Client: My target is an ABM domain-containing protein from Aerococcus, possibly just one domain of it. Its sequence is MFVILQKITTEAEHTEDVIKKLGDREIITEQDGFVDMSVLKGEEQEDGKDVIFVIGRWENKDAWAAWEASDKRDQPNDPDKAEIVSMTAGKFDSQVILESK

My starting antibody Fv is VH: EVQLVESGGGLVQPGGSLRLSCAASGFNFELYKINWVRQAPGKGLEWVGFIRDAEDFYTTEYSTSVKGRFTISRDNSKNTLYLQMNSLRAEDTAVYYCARVLFFGNLDFWGQGTLVTVSS VL: DIQMTQSPSSLSASVGDRVTITCRASSSVNSLHWYQQKPGKAPKLLIYDSSTLQSGVPSRFSGSGSGTDYTLTISSLQPEDFATYYCQQFDPYTYTFGQGTKLEIK

Structure prediction before any mutation:
Amino acid sequence: MFVILQKITTEAEHTEDVIKKLGDREIITEQDGFVDMSVLKGEEQEDGKDVIFVIGRWENKDAWAAWEASDKRDQPNDPDKAEIVSMTAGKFDSQVILESK
Amino acid sequence: EVQLVESGGGLVQPGGSLRLSCAASGFNFELYKINWVRQAPGKGLEWVGFIRDAEDFYTTEYSTSVKGRFTISRDNSKNTLYLQMNSLRAEDTAVYYCARVLFFGNLDFWGQGTLVTVSS
Amino acid sequence: DIQMTQSPSSLSASVGDRVTITCRASSSVNSLHWYQQKPGKAPKLLIYDSSTLQSGVPSRFSGSGSGTDYTLTISSLQPEDFATYYCQQFDPYTYTFGQGTKLEIK
Repeated sequence: MFVILQKITTEAEHTEDVIKKLGDREIITEQDGFVDMSVLKGEEQEDGKDVIFVIGRWENKDAWAAWEASDKRDQPNDPDKAEIVSMTAGKFDSQVILESK
Repeated sequence: EVQLVESGGGLVQPGGSLRLSCAASGFNFELYKINWVRQAPGKGLEWVGFIRDAEDFYTTEYSTSVKGRFTISRDNSKNTLYLQMNSLRAEDTAVYYCARVLFFGNLDFWGQGTLVTVSS
Repeated sequence: DIQMTQSPSSLSASVGDRVTITCRASSSVNSLHWYQQKPGKAPKLLIYDSSTLQSGVPSRFSGSGSGTDYTLTISSLQPEDFATYYCQQFDPYTYTFGQGTKLEIK
């Protein structure tokens, strides 16, 4: 499984709008090899700001690379960049280590 | 207020090198893709290349006319975009603009430009 | 690479005229943008995504088109509209400008 992890920092007044707009990105669900996307809202703030993580799961790196190369990105309904304080992203190979029976 | 200010232009001989800077302010620089676009005197606009944002891991793309000779980089701690130009040729003589991407590839803000003259 | 061809390359028109500039792509594009550039100045975004006016652009400017054929129209030319106009397309790897259309008074 190939994973894109984003850490997003927001002012508290903008956090719910950012999360909503991330969920409005339904076009990504049509991409071959997309598995799912989760938003994690941190229970604690950093320096008085909210922290959220976005976990995008892909079947493999090539599926994500096809999405990166697509012209379907940078949509008008994406989160307003003025509502975001900062963002960092990482690429990861993942596997399930333990699974419920 | 959104601003983009290019600097570092000047006169350089063929085969030489020059580094341009684009200082950004008034917006969250790391969240925007930024282009370099050039315009030779009396000519049209020509795309040079661009650097992607944090979401896309700051990767770069170049026009075929400059690929292998020019390198785009950014220093997000200084809100500054760079264009390293090597192996300069007379046809690289132009005003160089930096321009940010909003969405759909539109360039909604441009700097004032900086002149590069490549001449013997 | 997609080529963008503007027509005409230049034109002369009078204040109050209706002016139409066309842009043709060598293959279908999804989004096309229009820029105005006055002598000695940086380009300015006028219209994005074929037909949407940028904030602060007068309503006499309009854009239309899809696929390979796009137009920029000025419904009643004003003295400040004398400039060079560029169309531009992108894909995730490249940006392409038309060669420009110079609009002159006369």

Where is the site?

Consultant: It spans a helical stretch around Glu68 and Ala69, the loop from Ser70 to Pro76, Lys81, and a strand around Met87, with Gln6 and Arg25 nearby. Every structure and outcome here is a model's prediction, untested by experiment. Numbering is sequential along each chain. Antibody residues carry VH or VL, and the rest belong to the target.

Client: Take isoleucine in place of VH Leu31 and glycine in place of VL Pro92. The leucine rests against Lys81 and Ile84, the proline against Ala69 through Asp71. Which way does affinity move?

Consultant: Sharply downward, by prediction, with no reliable pose. Isoleucine's branching may fit poorly, or glycine may loosen its loop.

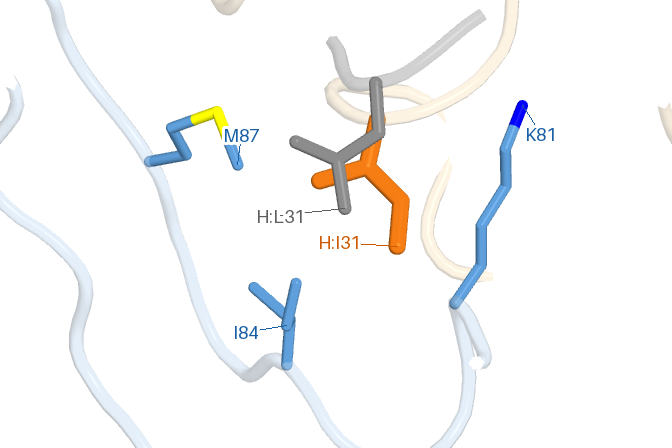
Isoleucine in place of VH Leu31 near Lys81, Ile84 and Met87, with the old side chain gray, the new one orange and target residues blue. Dashes in these pictures mark polar contacts in a single prediction; some don't hold up in repeat predictions, and the text doesn't count them.

Client: Keep or cut tyrosine in place of VH Leu31, isoleucine in place of VH Phe103 and arginine in place of VH Phe104? Both phenylalanines touch Pro76.

Consultant: Cut; predicted binding is far worse and the pose uncertain. Aromatic rings pack well against proline, so losing both may contribute.

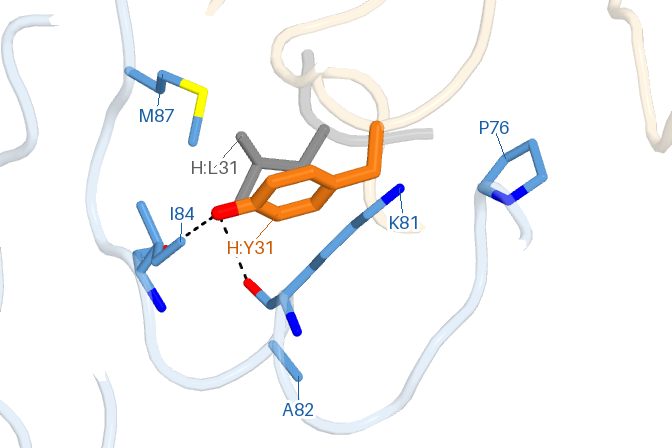
Tyrosine in place of VH Leu31, near Lys81, Ile84 and Met87.

Client: VH Glu55 forms salt bridges with Arg25 and Arg73. Does tyrosine in its place do anything to binding?

Consultant: Yes, it greatly weakens modelled binding, leaving no dependable pose. This lone swap suggests the two arginines need an acidic partner.

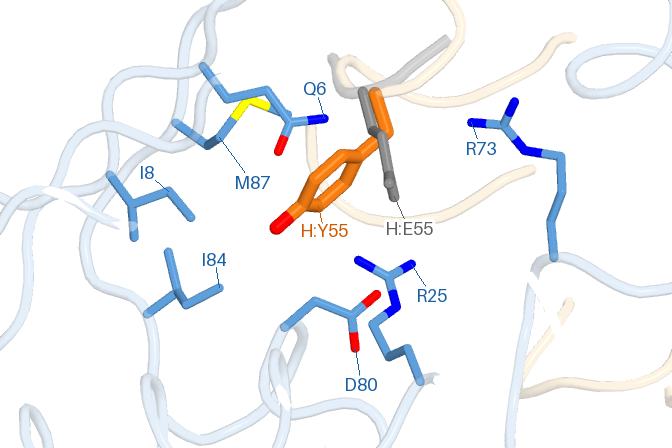
Tyrosine in place of VH Glu55, near Gln6, Arg25 and Arg73.

Client: Should threonine in place of VH Leu31, leucine in place of VL Pro92 and methionine in place of VL Tyr93 go into affinity maturation? That tyrosine lies against Ala69.

Consultant: No; the mutant is predicted to undermine binding severely. It has no trustworthy pose, and the three effects cannot be separated.

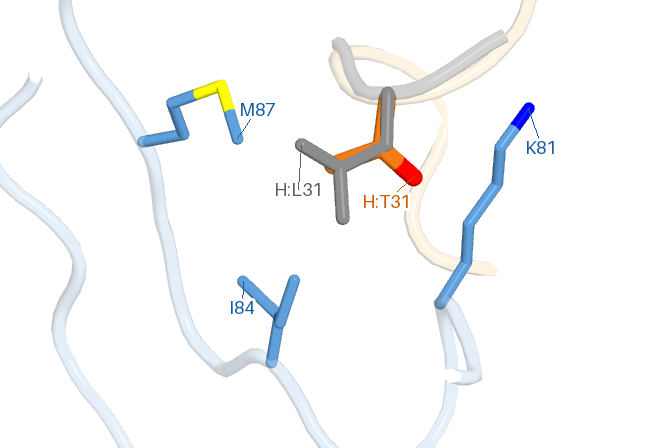
Threonine in place of VH Leu31, laid onto the parent pose near Lys81 and Ile84.

Client: What happens with glutamine in place of VH Leu102, which only grazes Lys81?

Consultant: Predicted affinity rises, making this the parent sequence. Glutamine merely brushes Asp74, but VH Phe104 gains a backbone hydrogen bond with that residue, and VH Phe103 moves from Asp74 to Gln75. The benefit probably comes indirectly, through how the loop sits.

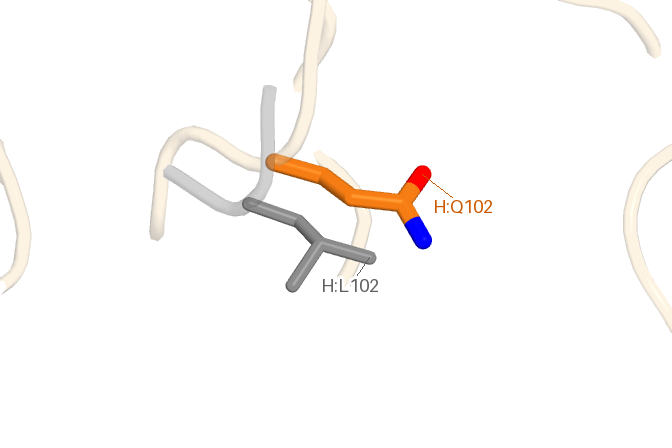
Glutamine in place of VH Leu102, with no target residue close enough to draw.

Client: Classify this mutant: phenylalanine in place of both VH Leu31 and VH Tyr32, which touch Lys81, and glutamine in place of VL Tyr93, which touches Ala69.

Consultant: Strongly affinity-reducing in the prediction, without a credible pose. Every mutant replacing VH Leu31 so far fares badly, hinting that its shape matters, though each carries other swaps.

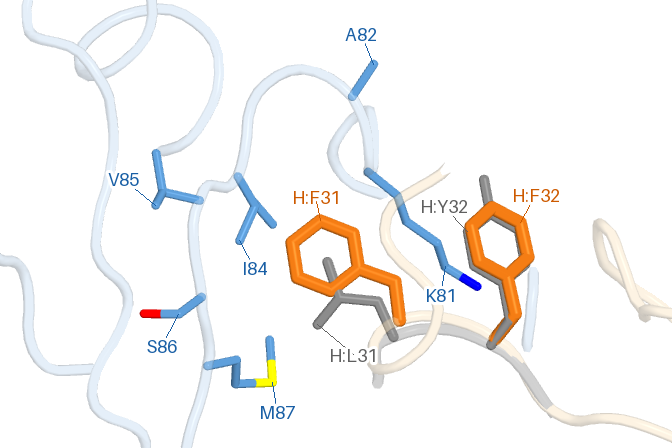
Phenylalanine in place of VH Leu31 and VH Tyr32, laid onto the parent pose near Lys81 and Ile84.

Client: Which direction for tyrosine in place of both VL Phe90 and VL Pro92? The first skims Asp71, and the second lies along Ala69 through Asp71.

Consultant: Downward; affinity is expected to drop. VL Tyr92 hydrogen-bonds to Glu68, but VL Tyr90 finds no stable contact, and the VH Phe104 bond to Asp74 disappears. The added bulk may unseat neighbouring loops.

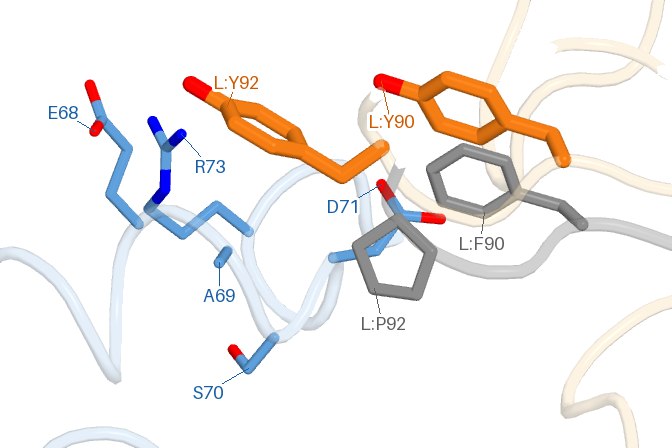
Tyrosine in place of VL Phe90 and VL Pro92, near Glu68 through Asp71.

Client: What is your call on tyrosine in place of VL Pro92 again, now with tyrosine in place of VH Phe103, which touches Gln75 and Pro76?

Consultant: Cut; computed binding worsens. VL Tyr92 touches only Ala69, VH Tyr103 has no lasting contact, and VH Glu55 loses its bridge to Arg73. VL Tyr92, common to both mutants, is the likelier culprit.

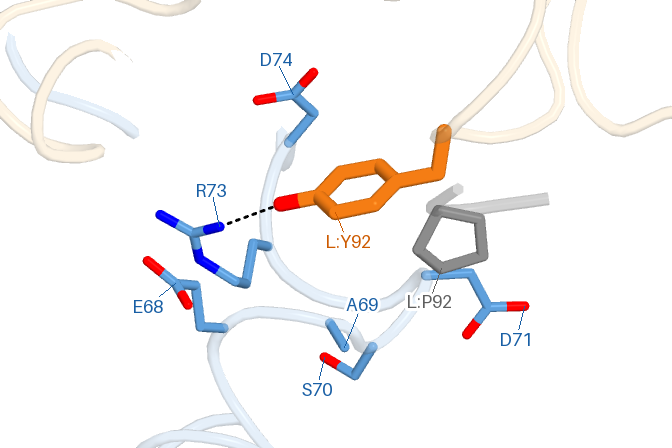
Tyrosine in place of VL Pro92, near Ala69, Ser70 and Asp71.

Client: Does binding change with lysine in place of VH Arg52, tyrosine in place of VH Phe104 and aspartate in place of VL Asn30? The arginine hardly reaches Glu68, the phenylalanine lies along Asp74 through Pro76, and the asparagine hydrogen-bonds to Asp71.

Consultant: Yes, predicted binding strengthens, and all three enter the parent sequence. VH Lys52 forms a salt bridge and hydrogen bond with Glu68, while VH Tyr104 adds a hydrogen bond to Gln75. These may outweigh placing VL Asp30 beside the similarly charged Asp71, but no swap earns individual credit.

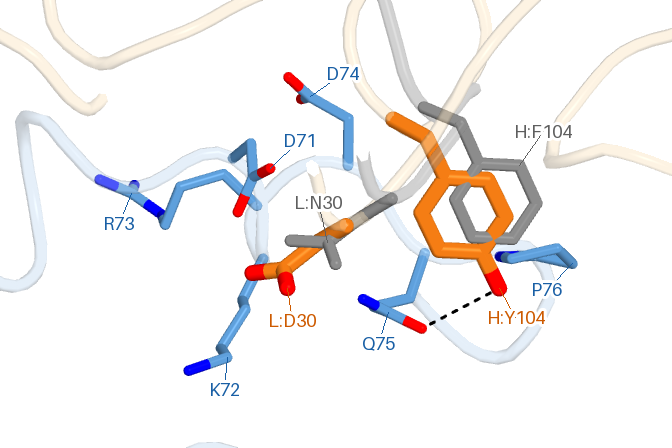
Tyrosine in place of VH Phe104 and aspartate in place of VL Asn30, along Asp71 through Pro76.

Client: Should asparagine in place of VL Tyr93, which rests on Ala69, go into maturation?

Consultant: Yes; it boosts modelled binding and joins the parent sequence. It keeps that contact and adds a backbone-to-backbone hydrogen bond with Ala69. Asparagine may let the main chain settle closer.

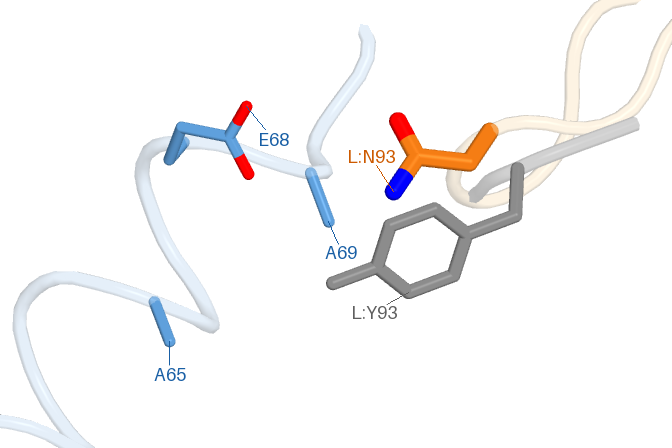
Asparagine in place of VL Tyr93, near Glu68 and Ala69.

Client: VH Asp53 sits close to Asp74, another acid. What happens with lysine in its place?

Consultant: Predicted affinity falls steeply. Lysine does bridge to Asp74, but it also approaches Lys81, and VH Leu31 loses its backbone hydrogen bond there. The VH Glu55 bond to Gln6 goes too. Relieving one repulsion apparently creates a costlier one.

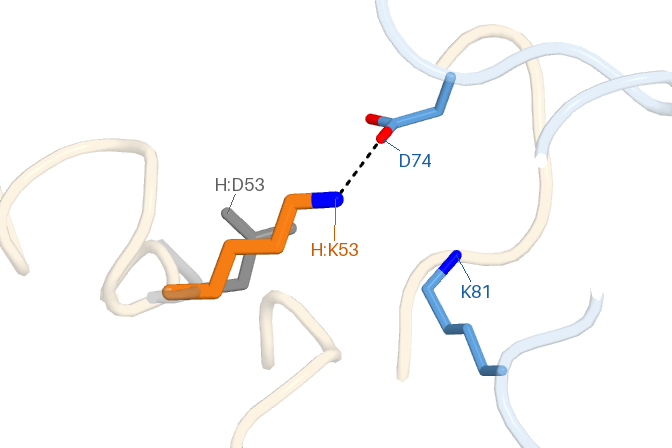
Lysine in place of VH Asp53, near Asp74 and Lys81.

Client: How would you classify arginine in place of VH Tyr32, leucine in place of VH Phe103 and leucine in place of VL Asn93? The originals touch Lys81, Asp74 through Pro76, and Ala69, respectively.

Consultant: Heavily affinity-reducing, by prediction, with no settled pose. Another positive charge near Lys81 and a lost ring at Pro76 are both plausible causes.

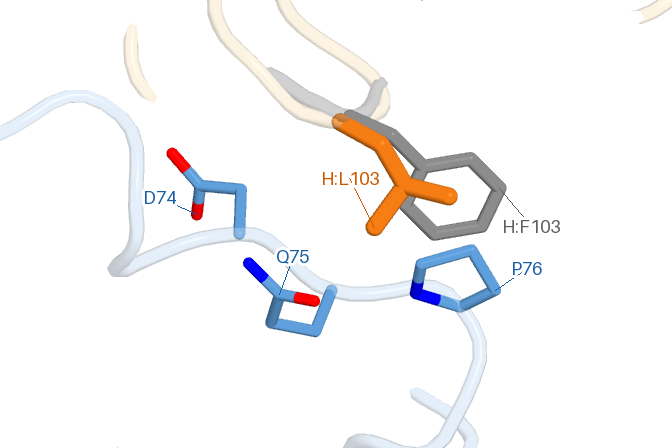
Leucine in place of VH Phe103, laid onto the parent pose near Asp74, Gln75 and Pro76.

Client: Predict the direction for phenylalanine in place of VH Asn28 and arginine in place of VH Asp56. The asparagine bonds to the backbone around Ile84, and the aspartate bridges to Arg73 beside Glu68.

Consultant: Far downward for expected affinity. VH Phe28 only leans on Ile84, while VH Arg56 bonds to the backbones of Glu68 and Lys72. The pose moves, breaking hydrogen bonds from VH Glu30 to Met87 and VH Leu31 to Lys81. The new contacts seem poor compensation for those anchors.

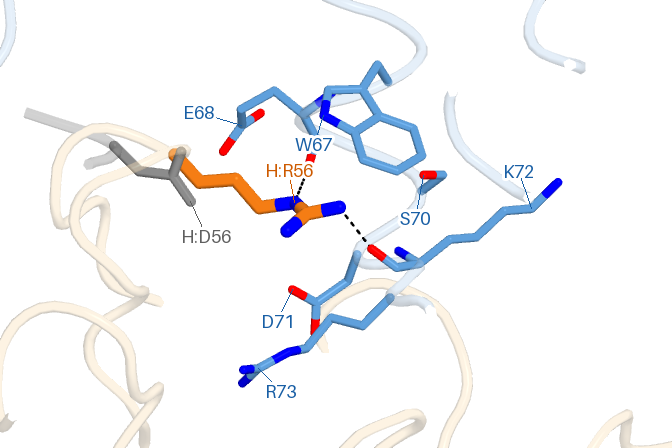
Arginine in place of VH Asp56, near Glu68, Lys72 and Arg73.

Client: Keep or cut arginine in place of VH Lys52, proline in place of VH Ala54 and threonine in place of VH Val101? These currently bridge to Glu68, touch Met87 and graze Asp74, respectively.

Consultant: Cut; modelled binding is much worse. VH Pro54 still touches Met87, but VH Thr101 holds no contact, and VH Arg52 leaves Glu68 for the positive Arg73 in an altered pose. That exchange probably hurts, although the earlier parent sequences accommodate arginine here.

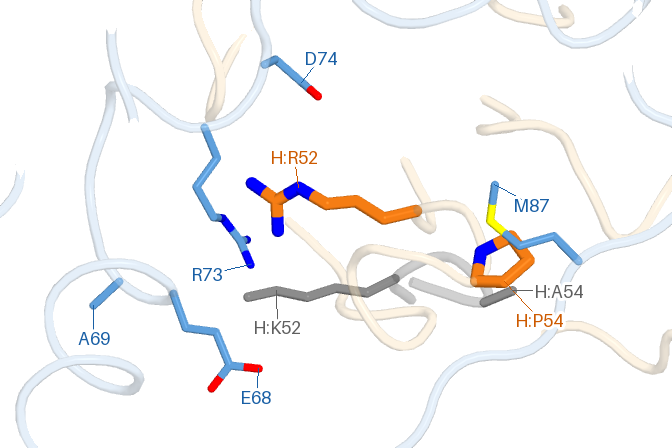
Arginine in place of VH Lys52 and proline in place of VH Ala54, near Glu68, Arg73 and Met87.

Client: Do tyrosine in place of VL Phe90 and glutamate in place of VL Pro92 affect binding? The phenylalanine now touches Ser70 and Asp71, the proline only Ala69.

Consultant: Yes, computed binding strengthens, and the parent sequence takes both. Each hydrogen-bonds to Ala69's backbone, and VL Asp91 gains a bond to Asp71's backbone, though VH Lys52 loses its bond to Glu68's. This network may explain the gain. VL Tyr90 lacked steady contact when paired with VL Tyr92, so its value seems to depend on its surroundings.

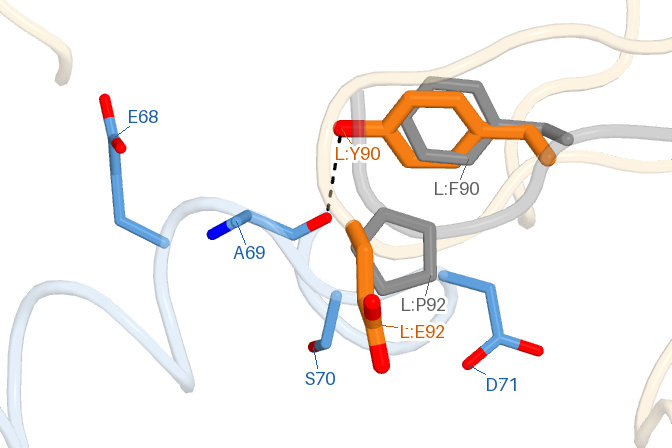
Tyrosine in place of VL Phe90 and glutamate in place of VL Pro92, near Ala69, Ser70 and Asp71.

Client: VL Asp91 makes that bond despite sharing Asp71's charge. Should arginine in its place go into maturation?

Consultant: No; it is predicted to undermine binding. Arginine makes no persistent contact, and VL Tyr90 loses its bond to Ala69. Local fit apparently matters more than opposite charge.

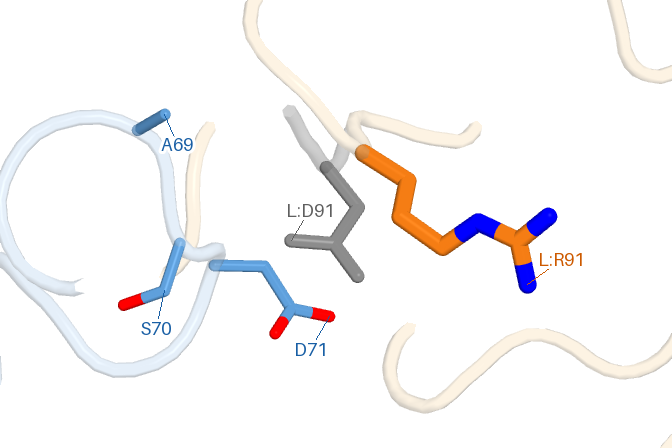
Arginine in place of VL Asp91, near Ala69, Ser70 and Asp71.

Client: What happens with just tyrosine in place of VH Phe103, which touches Gln75 and Pro76?

Consultant: Predicted affinity holds about steady, so the parent sequence stays. Tyrosine keeps both contacts and adds Asp74, while some packing elsewhere slips. Either ring seems adequate, which also points toward VL Tyr92 as the problem in their earlier pairing.

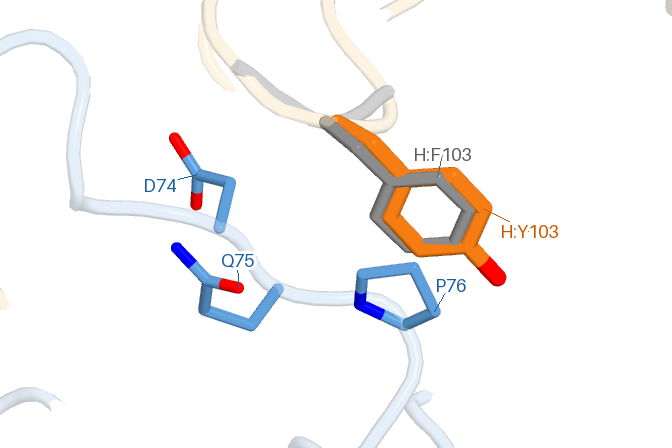
Tyrosine in place of VH Phe103, near Asp74, Gln75 and Pro76.

Client: Which design is best overall?

Consultant: The one carrying VH Lys52, Gln102 and Tyr104, with VL Asp30, Tyr90, Glu92 and Asn93. Its predicted binding is far better than the starting design's, with a confidently modelled interface. Its sequence is VH: EVQLVESGGGLVQPGGSLRLSCAASGFNFELYKINWVRQAPGKGLEWVGFIKDAEDFYTTEYSTSVKGRFTISRDNSKNTLYLQMNSLRAEDTAVYYCARVQFYGNLDFWGQGTLVTVSS VL: DIQMTQSPSSLSASVGDRVTITCRASSSVDSLHWYQQKPGKAPKLLIYDSSTLQSGVPSRFSGSGSGTDYTLTISSLQPEDFATYYCQQYDENTYTFGQGTKLEIK

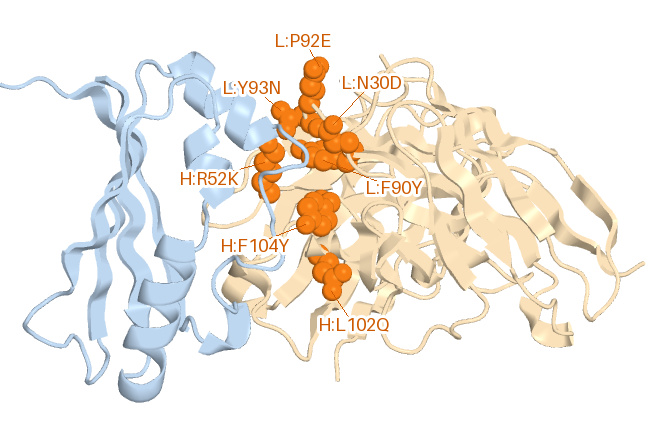
The whole final complex, with the target pale blue, the antibody pale orange and side chains that differ from the start as orange spheres.

Client: What does this target want from a binder?

Consultant: The predictions favor an acid at VH 55 for Arg25 and Arg73, aromatic rings at VH 103 and 104 against Gln75 and Pro76, and glutamine beside them at VH 102. They favor VL Tyr90, Asp91, Glu92 and Asn93 bonding to the backbone of Ala69 and Asp71. With less certainty, since these change only in combination, they favor VH Lys52 at Glu68, VH Asp56 at Arg73, and VH Asn28, Leu31 and Tyr32 around Lys81 and Ile84. VH Glu30 at Met87 and VH Phe57 against Ile4 and Trp64 also carry the interface, though neither is varied.

They disfavor tyrosine at VH 55 and probably at VL 92. They also warn against reversing a charge just because two acids sit close together: both lysine at VH 53 and arginine at VL 91 cost hydrogen bonds and lower predicted affinity.